Biochemist: Our target is a DUF4376 domain-containing protein from Bacteroidales, possibly one domain of a longer chain. The binder is a nanobody, numbered sequentially.
Target sequence: MNKAIYTERKTLVKYDDNRYMAYLNEEVIEDYVPEVRDGEEAPEPVTGYAYTGTEPDGGTLIASGDMSRDSLINGIIRSRYSQTEEDAIKTHQIELFKNPDIAKAGDYEAEWEAFNAFRTEAIATVDRWLE
Starting nanobody: EVQLLESGGGLVQPGGSLRLSCAASGRTVSELTMGWFRQAPGKGREFVATIQNIGGTTYYGDSVKGRFTISRDNSKNTAYLQMNSLRAEDTAVYYCAADEAYPVNPANRYLYDYWGQGTQVTVSS

Backbone model:
């Protein structure tokens, strides 16, 4: 995963017919002082925005055919979880509900918490983009 | 959460050597990009060295290249900064830094989420 910082908030850019470059895992740095060229005066602090992703610029390629809310959310989720992985995580919750004392209960709780946190953040990110 | 604890600072004569250590907890150092920055009195925080989380690629600031070596020991969960041929201008508080990602500009301190408390290095005759 690559991490980059910018002086303006990035959202998403169309990459091709079926993909967008999305800027995910946003971290806000309130007193960011950008590096300057040799001999230049240091600029005043500004708000910086850092993104972590699979691509060299800190972006992540997501599969989406359009900018609809559900398509973008699914594209973000699929960038980390396959449909098969999501189905397994949900099935493990059903097993845990039926038998809370299984040996893997802690593992199933942890994987659900991680998946749900990622999904919740994906929804919040897309809702912010489409405001 | 990742926690970092520096050690090994002290007083040393010009031309001497010193090794700084940064013990990590919460994550293994093989999963982290580890870096060293320094801050001299009245100056901003300067990039010293980094070792990337994947591949172990190292980068050095121009002022220390050839004299300092960054390394890590996964068995001790610790990063090291070997400082040789020390000069008066190397006098600073040295900070260990870490990130879970690959900073695209390893010299940019704002790309590192985790920081130690710092350890003083003084180079004086």
What does the site offer?

Structural biologist: The target presents a strand, M1 to I5, flanked by I29 and T52, plus loops carrying Y32, V33 and several acids, including D31, E35 and D57. So there is one prominent positive charge, K3, some nonpolar surface, and a good deal of negative charge. The nanobody reaches it almost entirely through CDR3. Every structure and binding effect we discuss is computed, not measured, so real binding remains unknown.

Biochemist: Take the mutant A101V+L111D+D113E. In the starting binder, A101 rests against target K3. L111 packs on K3, A4 and I5, while its backbone hydrogen-bonds to K3. D113 forms a salt bridge with K3.

Structural biologist: The predicted effect is strongly negative, so the start remains the running best. The mutant's complex can't be modelled with confidence, so its new contacts are unknown. One likely problem is L111D, which puts a charge where leucine met nonpolar A4 and I5, but the three mutations aren't separated.

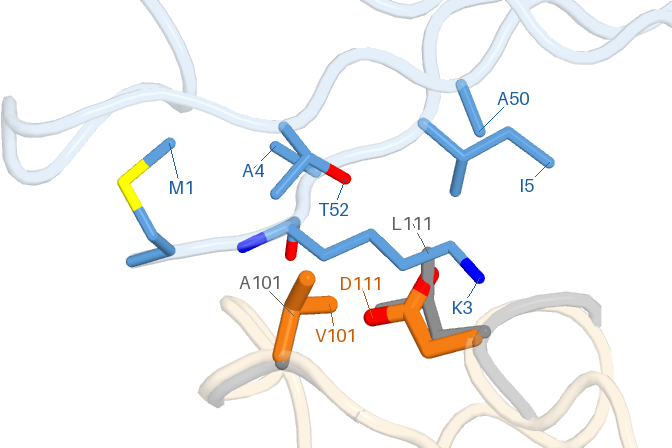
Close-up of A101V and L111D, laid onto the earlier design's pose, with target M1, K3, A4, I5, A50 and T52; old side chains are gray, new ones orange and target residues blue. Each close-up shows one of several predicted models, with close polar atoms joined by dashes; some don't hold up in repeat predictions, and the text doesn't count them.

Biochemist: Next, P103K+V104D+N105H. P103 sits at the edge of K3, V104 packs on N2, K3 and A4 and pairs with K3 backbone to backbone, and N105 hydrogen-bonds to E35.

Structural biologist: This mutant underperforms in silico by a wide margin and is dropped. Again the model gives no reliable placement. P103K probably hurts by bringing a positive charge towards K3, though its partners may share the blame.

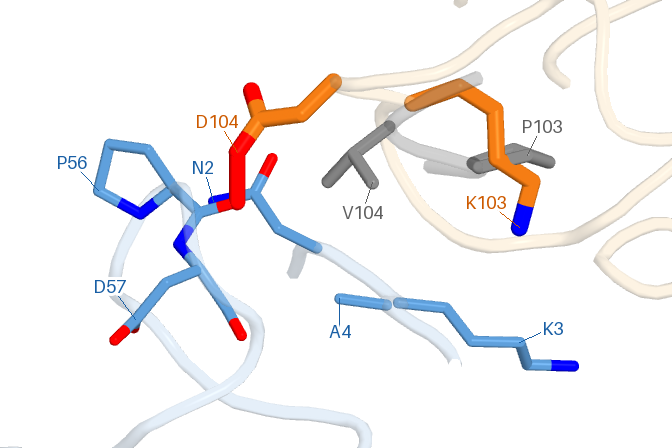
Close-up of P103K and V104D with target N2, K3, A4, P56 and D57.

Biochemist: What about N108D+L111A, still on the starting binder? N108 hydrogen-bonds to Y32, and L111 has the contacts we just described.

Structural biologist: Predicted binding is improved, and both mutations carry forward. D108 keeps the hydrogen bond to Y32 and now packs on it too. A111 keeps the backbone bond to K3 but loses leucine's packing. Elsewhere, D99 stops packing on K3, and Y110 loses its hydrogen bond to the V33 backbone. The contacts don't explain the gain, and it can't be divided between the two.

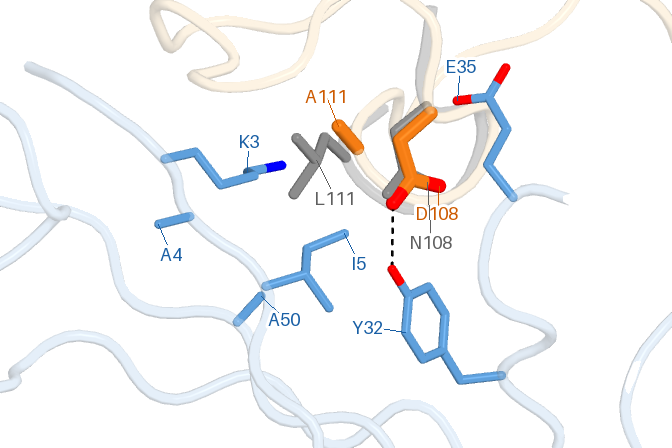
Close-up of N108D and L111A with target K3, A4, I5, Y32, E35 and A50.

Biochemist: On that running best, consider A107Y+D108I. A107 lies just within reach of E35, and D108 bonds to and packs on Y32.

Structural biologist: The modelled interaction gets much weaker, and the running best stands. There is no dependable pose to inspect. Isoleucine's side chain can't hydrogen-bond to Y32, a plausible cost, but A107Y changed at the same time.

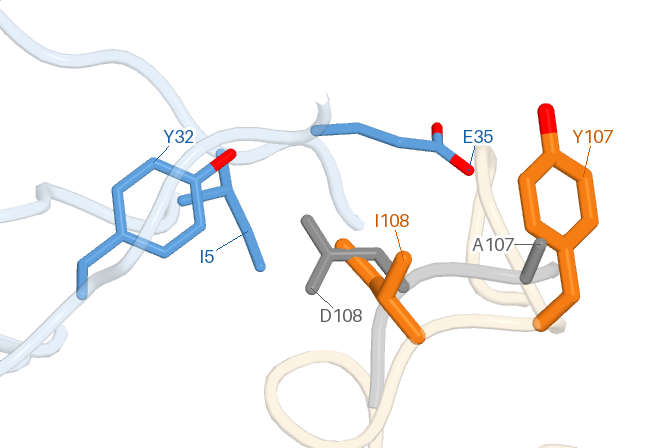
Close-up of A107Y and D108I with target I5, Y32 and E35.

Biochemist: Then D99T+V104L+R109H. D99 holds a salt bridge with K3, V104 packs on K3 and A4 and keeps its backbone pairing with K3, and R109 is near V33.

Structural biologist: It is computed to be highly unfavorable, so none of the three is kept. The predicted pose is too uncertain to read. Threonine is uncharged, so D99T would give up the salt bridge with K3; that may be part of the loss.

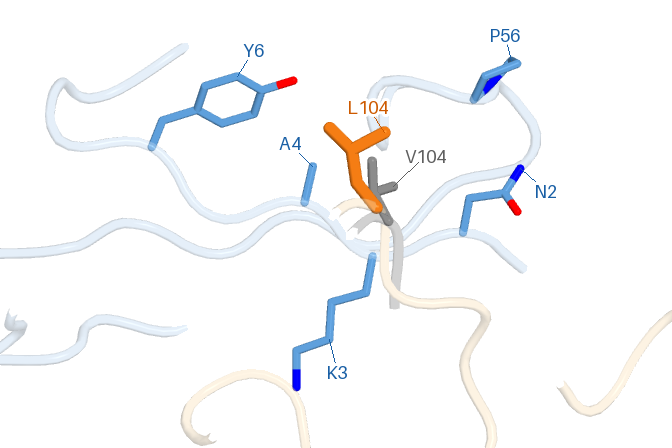
Close-up of V104L with target N2, K3, A4, Y6 and P56.

Biochemist: Now A101Y+Y110W. A101 touches K3. Y110 packs on I29, Y32 and V33, and its side chain hydrogen-bonds to the D31 backbone.

Structural biologist: Far worse than the running best, by prediction, so both are discarded. Here the pose is readable. Y101 reaches M1, K3 and T52, while W110 packs on I29, D31 and Y32 and bonds to the V33 backbone instead of D31's. V104 also gains N2. With so much contact retained or added, the contact list doesn't account for the drop.

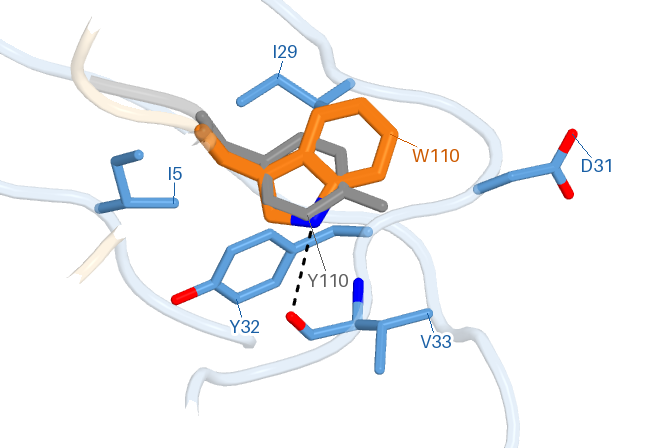
Close-up of Y110W with target I5, I29, D31, Y32 and V33.

Biochemist: How does A101I+Y102S+Y110R fare? A101 and Y110 have the roles you've just heard, and Y102 pairs through its backbone with M1 and K3.

Structural biologist: Its predicted effect is negative, and large; the running best is unchanged. No trustworthy interface emerges. Y110R would swap an aromatic ring for a charged chain beside nonpolar I29 and V33, a likely but unisolated cause.

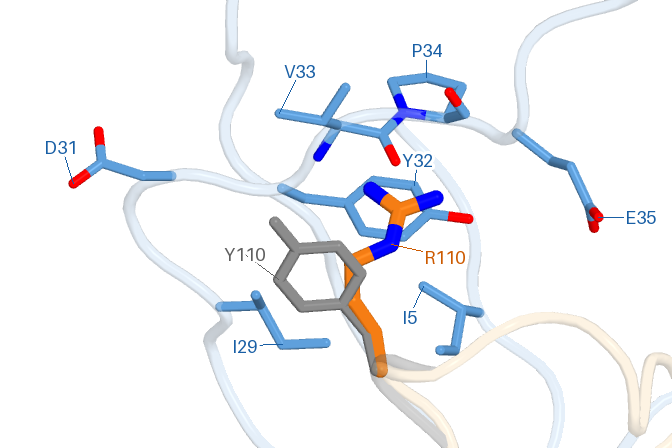
Close-up of Y110R, laid onto the earlier design's pose, with target I5, I29, D31, Y32, V33, P34 and E35.

Biochemist: And D99T+P103I+Y110D? That touches the D99 salt bridge with K3, the slight P103 contact with K3, and the Y110 contacts with I29, Y32, V33 and D31.

Structural biologist: Predicted binding is sharply reduced, and the mutant is set aside without a confident pose. Y110D would place a negative charge near acidic D31, which may contribute, alongside the lost charge at 99.

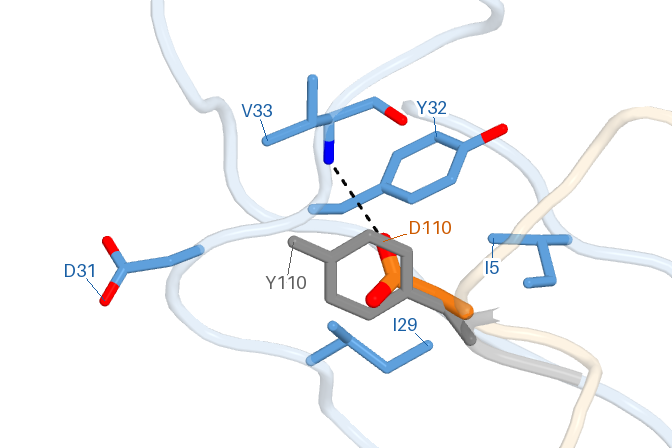
Close-up of Y110D with target I5, I29, D31, Y32 and V33.

Biochemist: Here is a single mutation, Y102N. The tyrosine's listed contacts are all backbone pairing, with M1 and K3.

Structural biologist: This one outperforms the running best in silico, so Y102N joins N108D and L111A. N102 preserves both backbone pairings, and neighbouring A101 now packs on M1 as well as K3. The tyrosine side chain had no listed contact to lose, which may be why the change is tolerated; the extra M1 contact is only a modest clue to the gain.

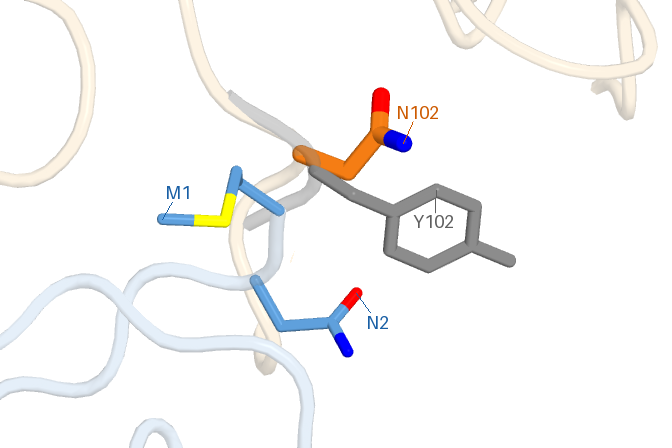
Close-up of Y102N with target M1 and N2.

Biochemist: From there, V104L+D108E+R109Q. V104 packs on K3 and A4 and pairs with K3, D108 bonds to and packs on Y32 with E35 close by, and R109 has no steady contact.

Structural biologist: The computed result is much poorer, so the running best holds. L104 keeps its backbone pairing but packs only on A4. E108 still bonds to Y32 and adds packing on I5, and Q109 makes no steady contact. These small shifts don't explain so large a loss.

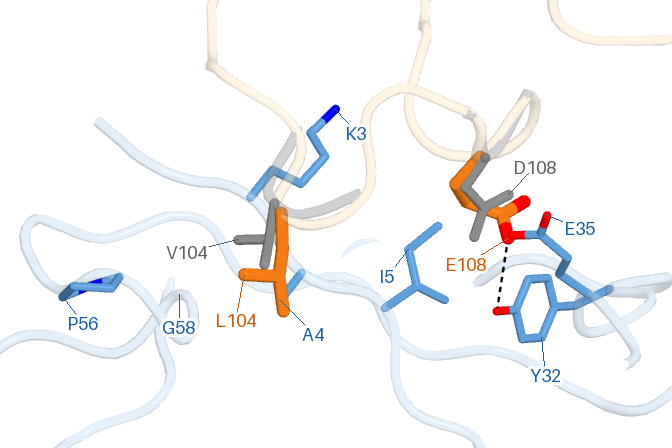
Close-up of V104L and D108E with target K3, A4, I5, Y32, E35, P56 and G58.

Biochemist: I54L+A101W+Y110V brings in CDR2. I54 only grazes M1, A101 packs on M1 and K3, and Y110 packs on I29, Y32 and V33.

Structural biologist: Computed to be strongly unfavorable, it leaves the running best in place. L54 still only grazes M1. W101 adds T52, and V104 gains D57. V110 touches I5, I29 and Y32 but loses V33. Valine is smaller than tyrosine and has no ring, a plausible weakness, though the trial doesn't isolate it.

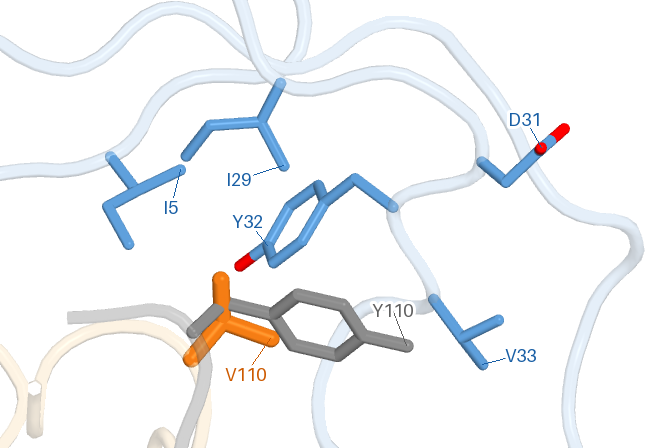
Close-up of Y110V with target I5, I29, D31, Y32 and V33.

Biochemist: Try A101F alone, where alanine packs on M1 and K3.

Structural biologist: Predicted binding is essentially unchanged, so alanine stays in the running best. F101 adds T52 to its contacts, V104 gains D57, and R109 forms a salt bridge with E35. The larger aromatic side chain finds more surface, but the added contacts bring no clear computed benefit.

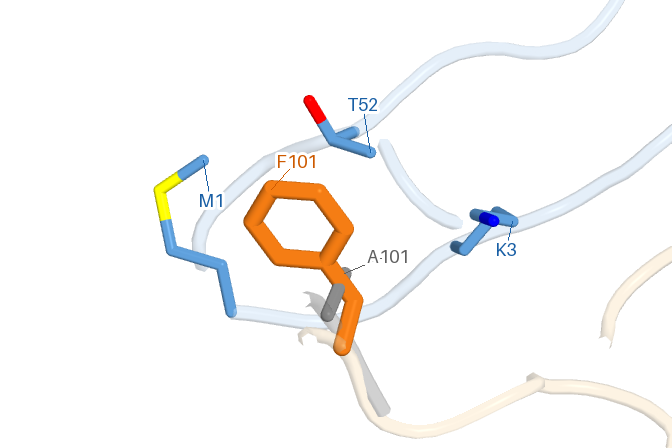
Close-up of A101F with target M1, K3 and T52.

Biochemist: Combine it, then: A101F+D108W+A111W. D108 bonds to and packs on Y32, and A111 bonds to K3 through its backbone.

Structural biologist: The modelled interaction becomes far weaker, and nothing is carried forward. The pose is not dependable. Since A101F alone is neutral, suspicion falls on the tryptophans or the combination. Their bulk is a reasonable suspect, replacing a small acid and a smaller alanine.

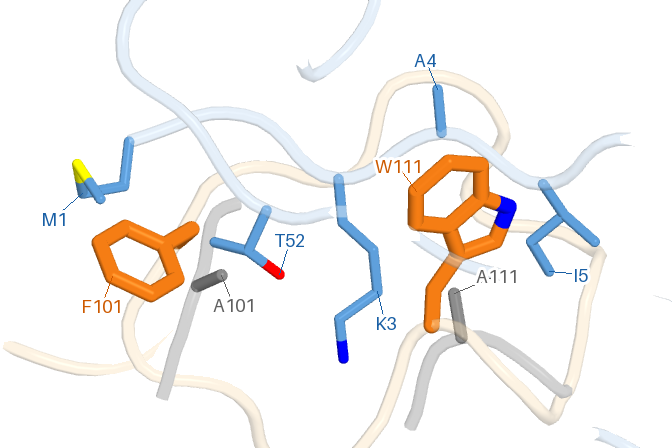
Close-up of A101F and A111W with target M1, K3, A4, I5 and T52.

Biochemist: What of V29I+N102K+A111F? V29, in CDR1, has no steady contact; N102 pairs through its backbone with M1 and K3; A111 bonds to K3.

Structural biologist: It falls far short of the running best in the predictions and is rejected. Yet I29 is still uninvolved, the backbone bonds at 102 and 111 survive, and F111 packs on K3, A4 and I5. N102K adds a positive charge near K3, one possible penalty that the contacts don't prove.

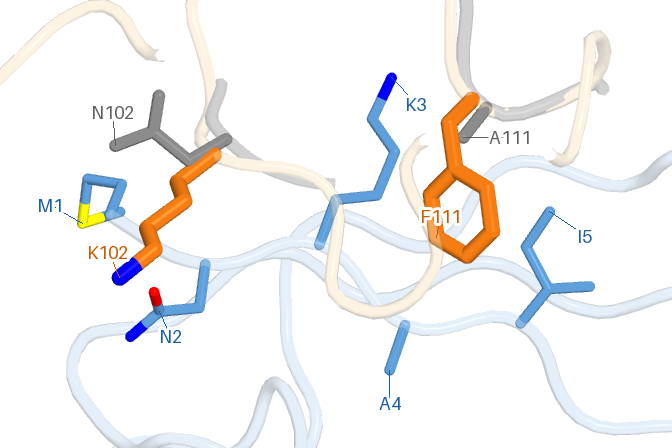
Close-up of N102K and A111F with target M1, N2, K3, A4 and I5.

Biochemist: Now A101F+P103L+A107I. A101 packs on M1 and K3, P103 is at the margin of K3, and A107 at the margin of E35.

Structural biologist: The predicted effect is positive, and all three mutations enter the running best. F101 packs on M1, K3 and T52, L103 on K3, and I107 on E35. N102 now bonds to and packs on N2, and V104 gains D57, though Y110 loses I29. Larger side chains at 103 and 107 probably help by filling out marginal contacts. A101F alone was neutral, so the gain needs the other mutations or the combination.

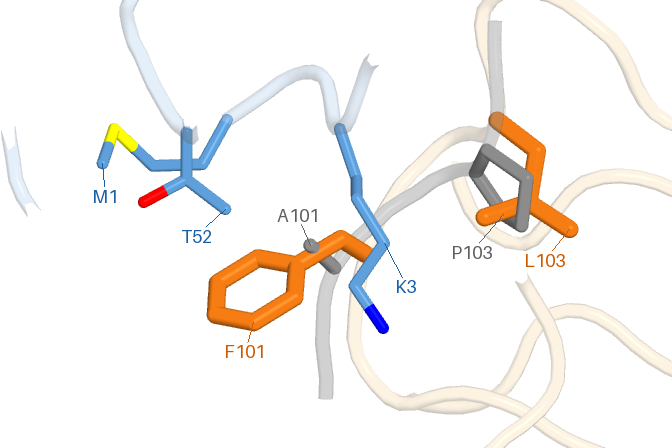
Close-up of A101F and P103L with target M1, K3 and T52.

Biochemist: On this updated design, L103N+Y110I. L103 packs on K3, and Y110 on Y32 and V33.

Structural biologist: In silico it performs far worse, so L103 and Y110 both stay. No confident pose supports a contact-by-contact reading. Y110I removes the aromatic ring facing Y32, a likely loss, but L103N may matter as well.

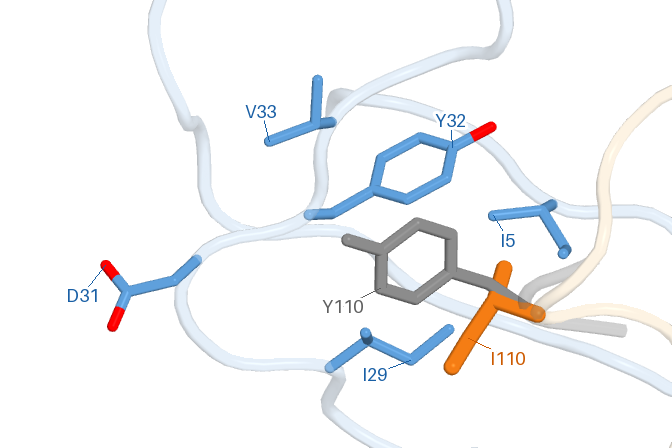
Close-up of Y110I with target I5, I29, D31, Y32 and V33.

Biochemist: So which design is best overall?

Structural biologist: The one carrying A101F+Y102N+P103L+A107I+N108D+L111A. Its predicted binding is far better than the start's, with a confidently modelled interface.
Final nanobody: EVQLLESGGGLVQPGGSLRLSCAASGRTVSELTMGWFRQAPGKGREFVATIQNIGGTTYYGDSVKGRFTISRDNSKNTAYLQMNSLRAEDTAVYYCAADEFNLVNPIDRYAYDYWGQGTQVTVSS

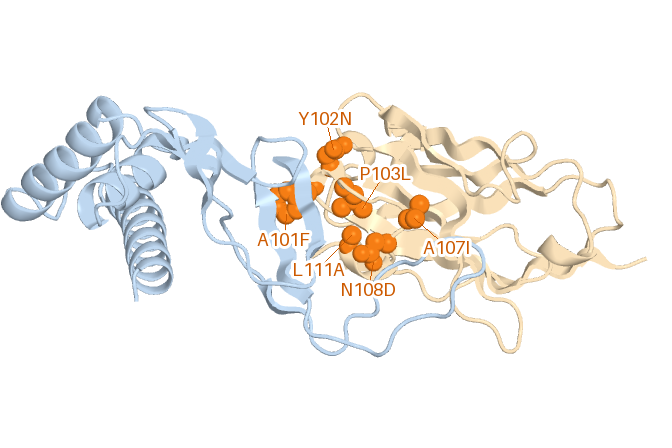
The whole final complex, with the target pale blue, the binder pale orange, and side chains that differ from the start shown as orange spheres.

Biochemist: What, then, does this target want from a binder?

Structural biologist: The predictions favor a CDR3 built around target K3. Acids at binder positions 99 and 113 supply salt bridges, while 102, 104 and 111 pair with the strand through their backbones. Asparagine suits 102, valine 104, and small alanine 111; bulkier or charged replacements at 111 appear only in failed combinations.

Biochemist: And the edges?

Structural biologist: Keep tyrosine at 110, against Y32 and V33: tryptophan, valine, isoleucine, arginine and aspartate all sit in mutants predicted to be far worse, though never alone. Aspartate at 108 serves Y32. Phenylalanine at 101, leucine at 103 and isoleucine at 107 work as a set, and R109 can meet E35. Avoid adding positive charge near K3 or negative charge near D31, and don't count contacts as proof: several contact-rich mutants still score poorly in the predictions. Most failures combine mutations, so the blame at any one position remains provisional.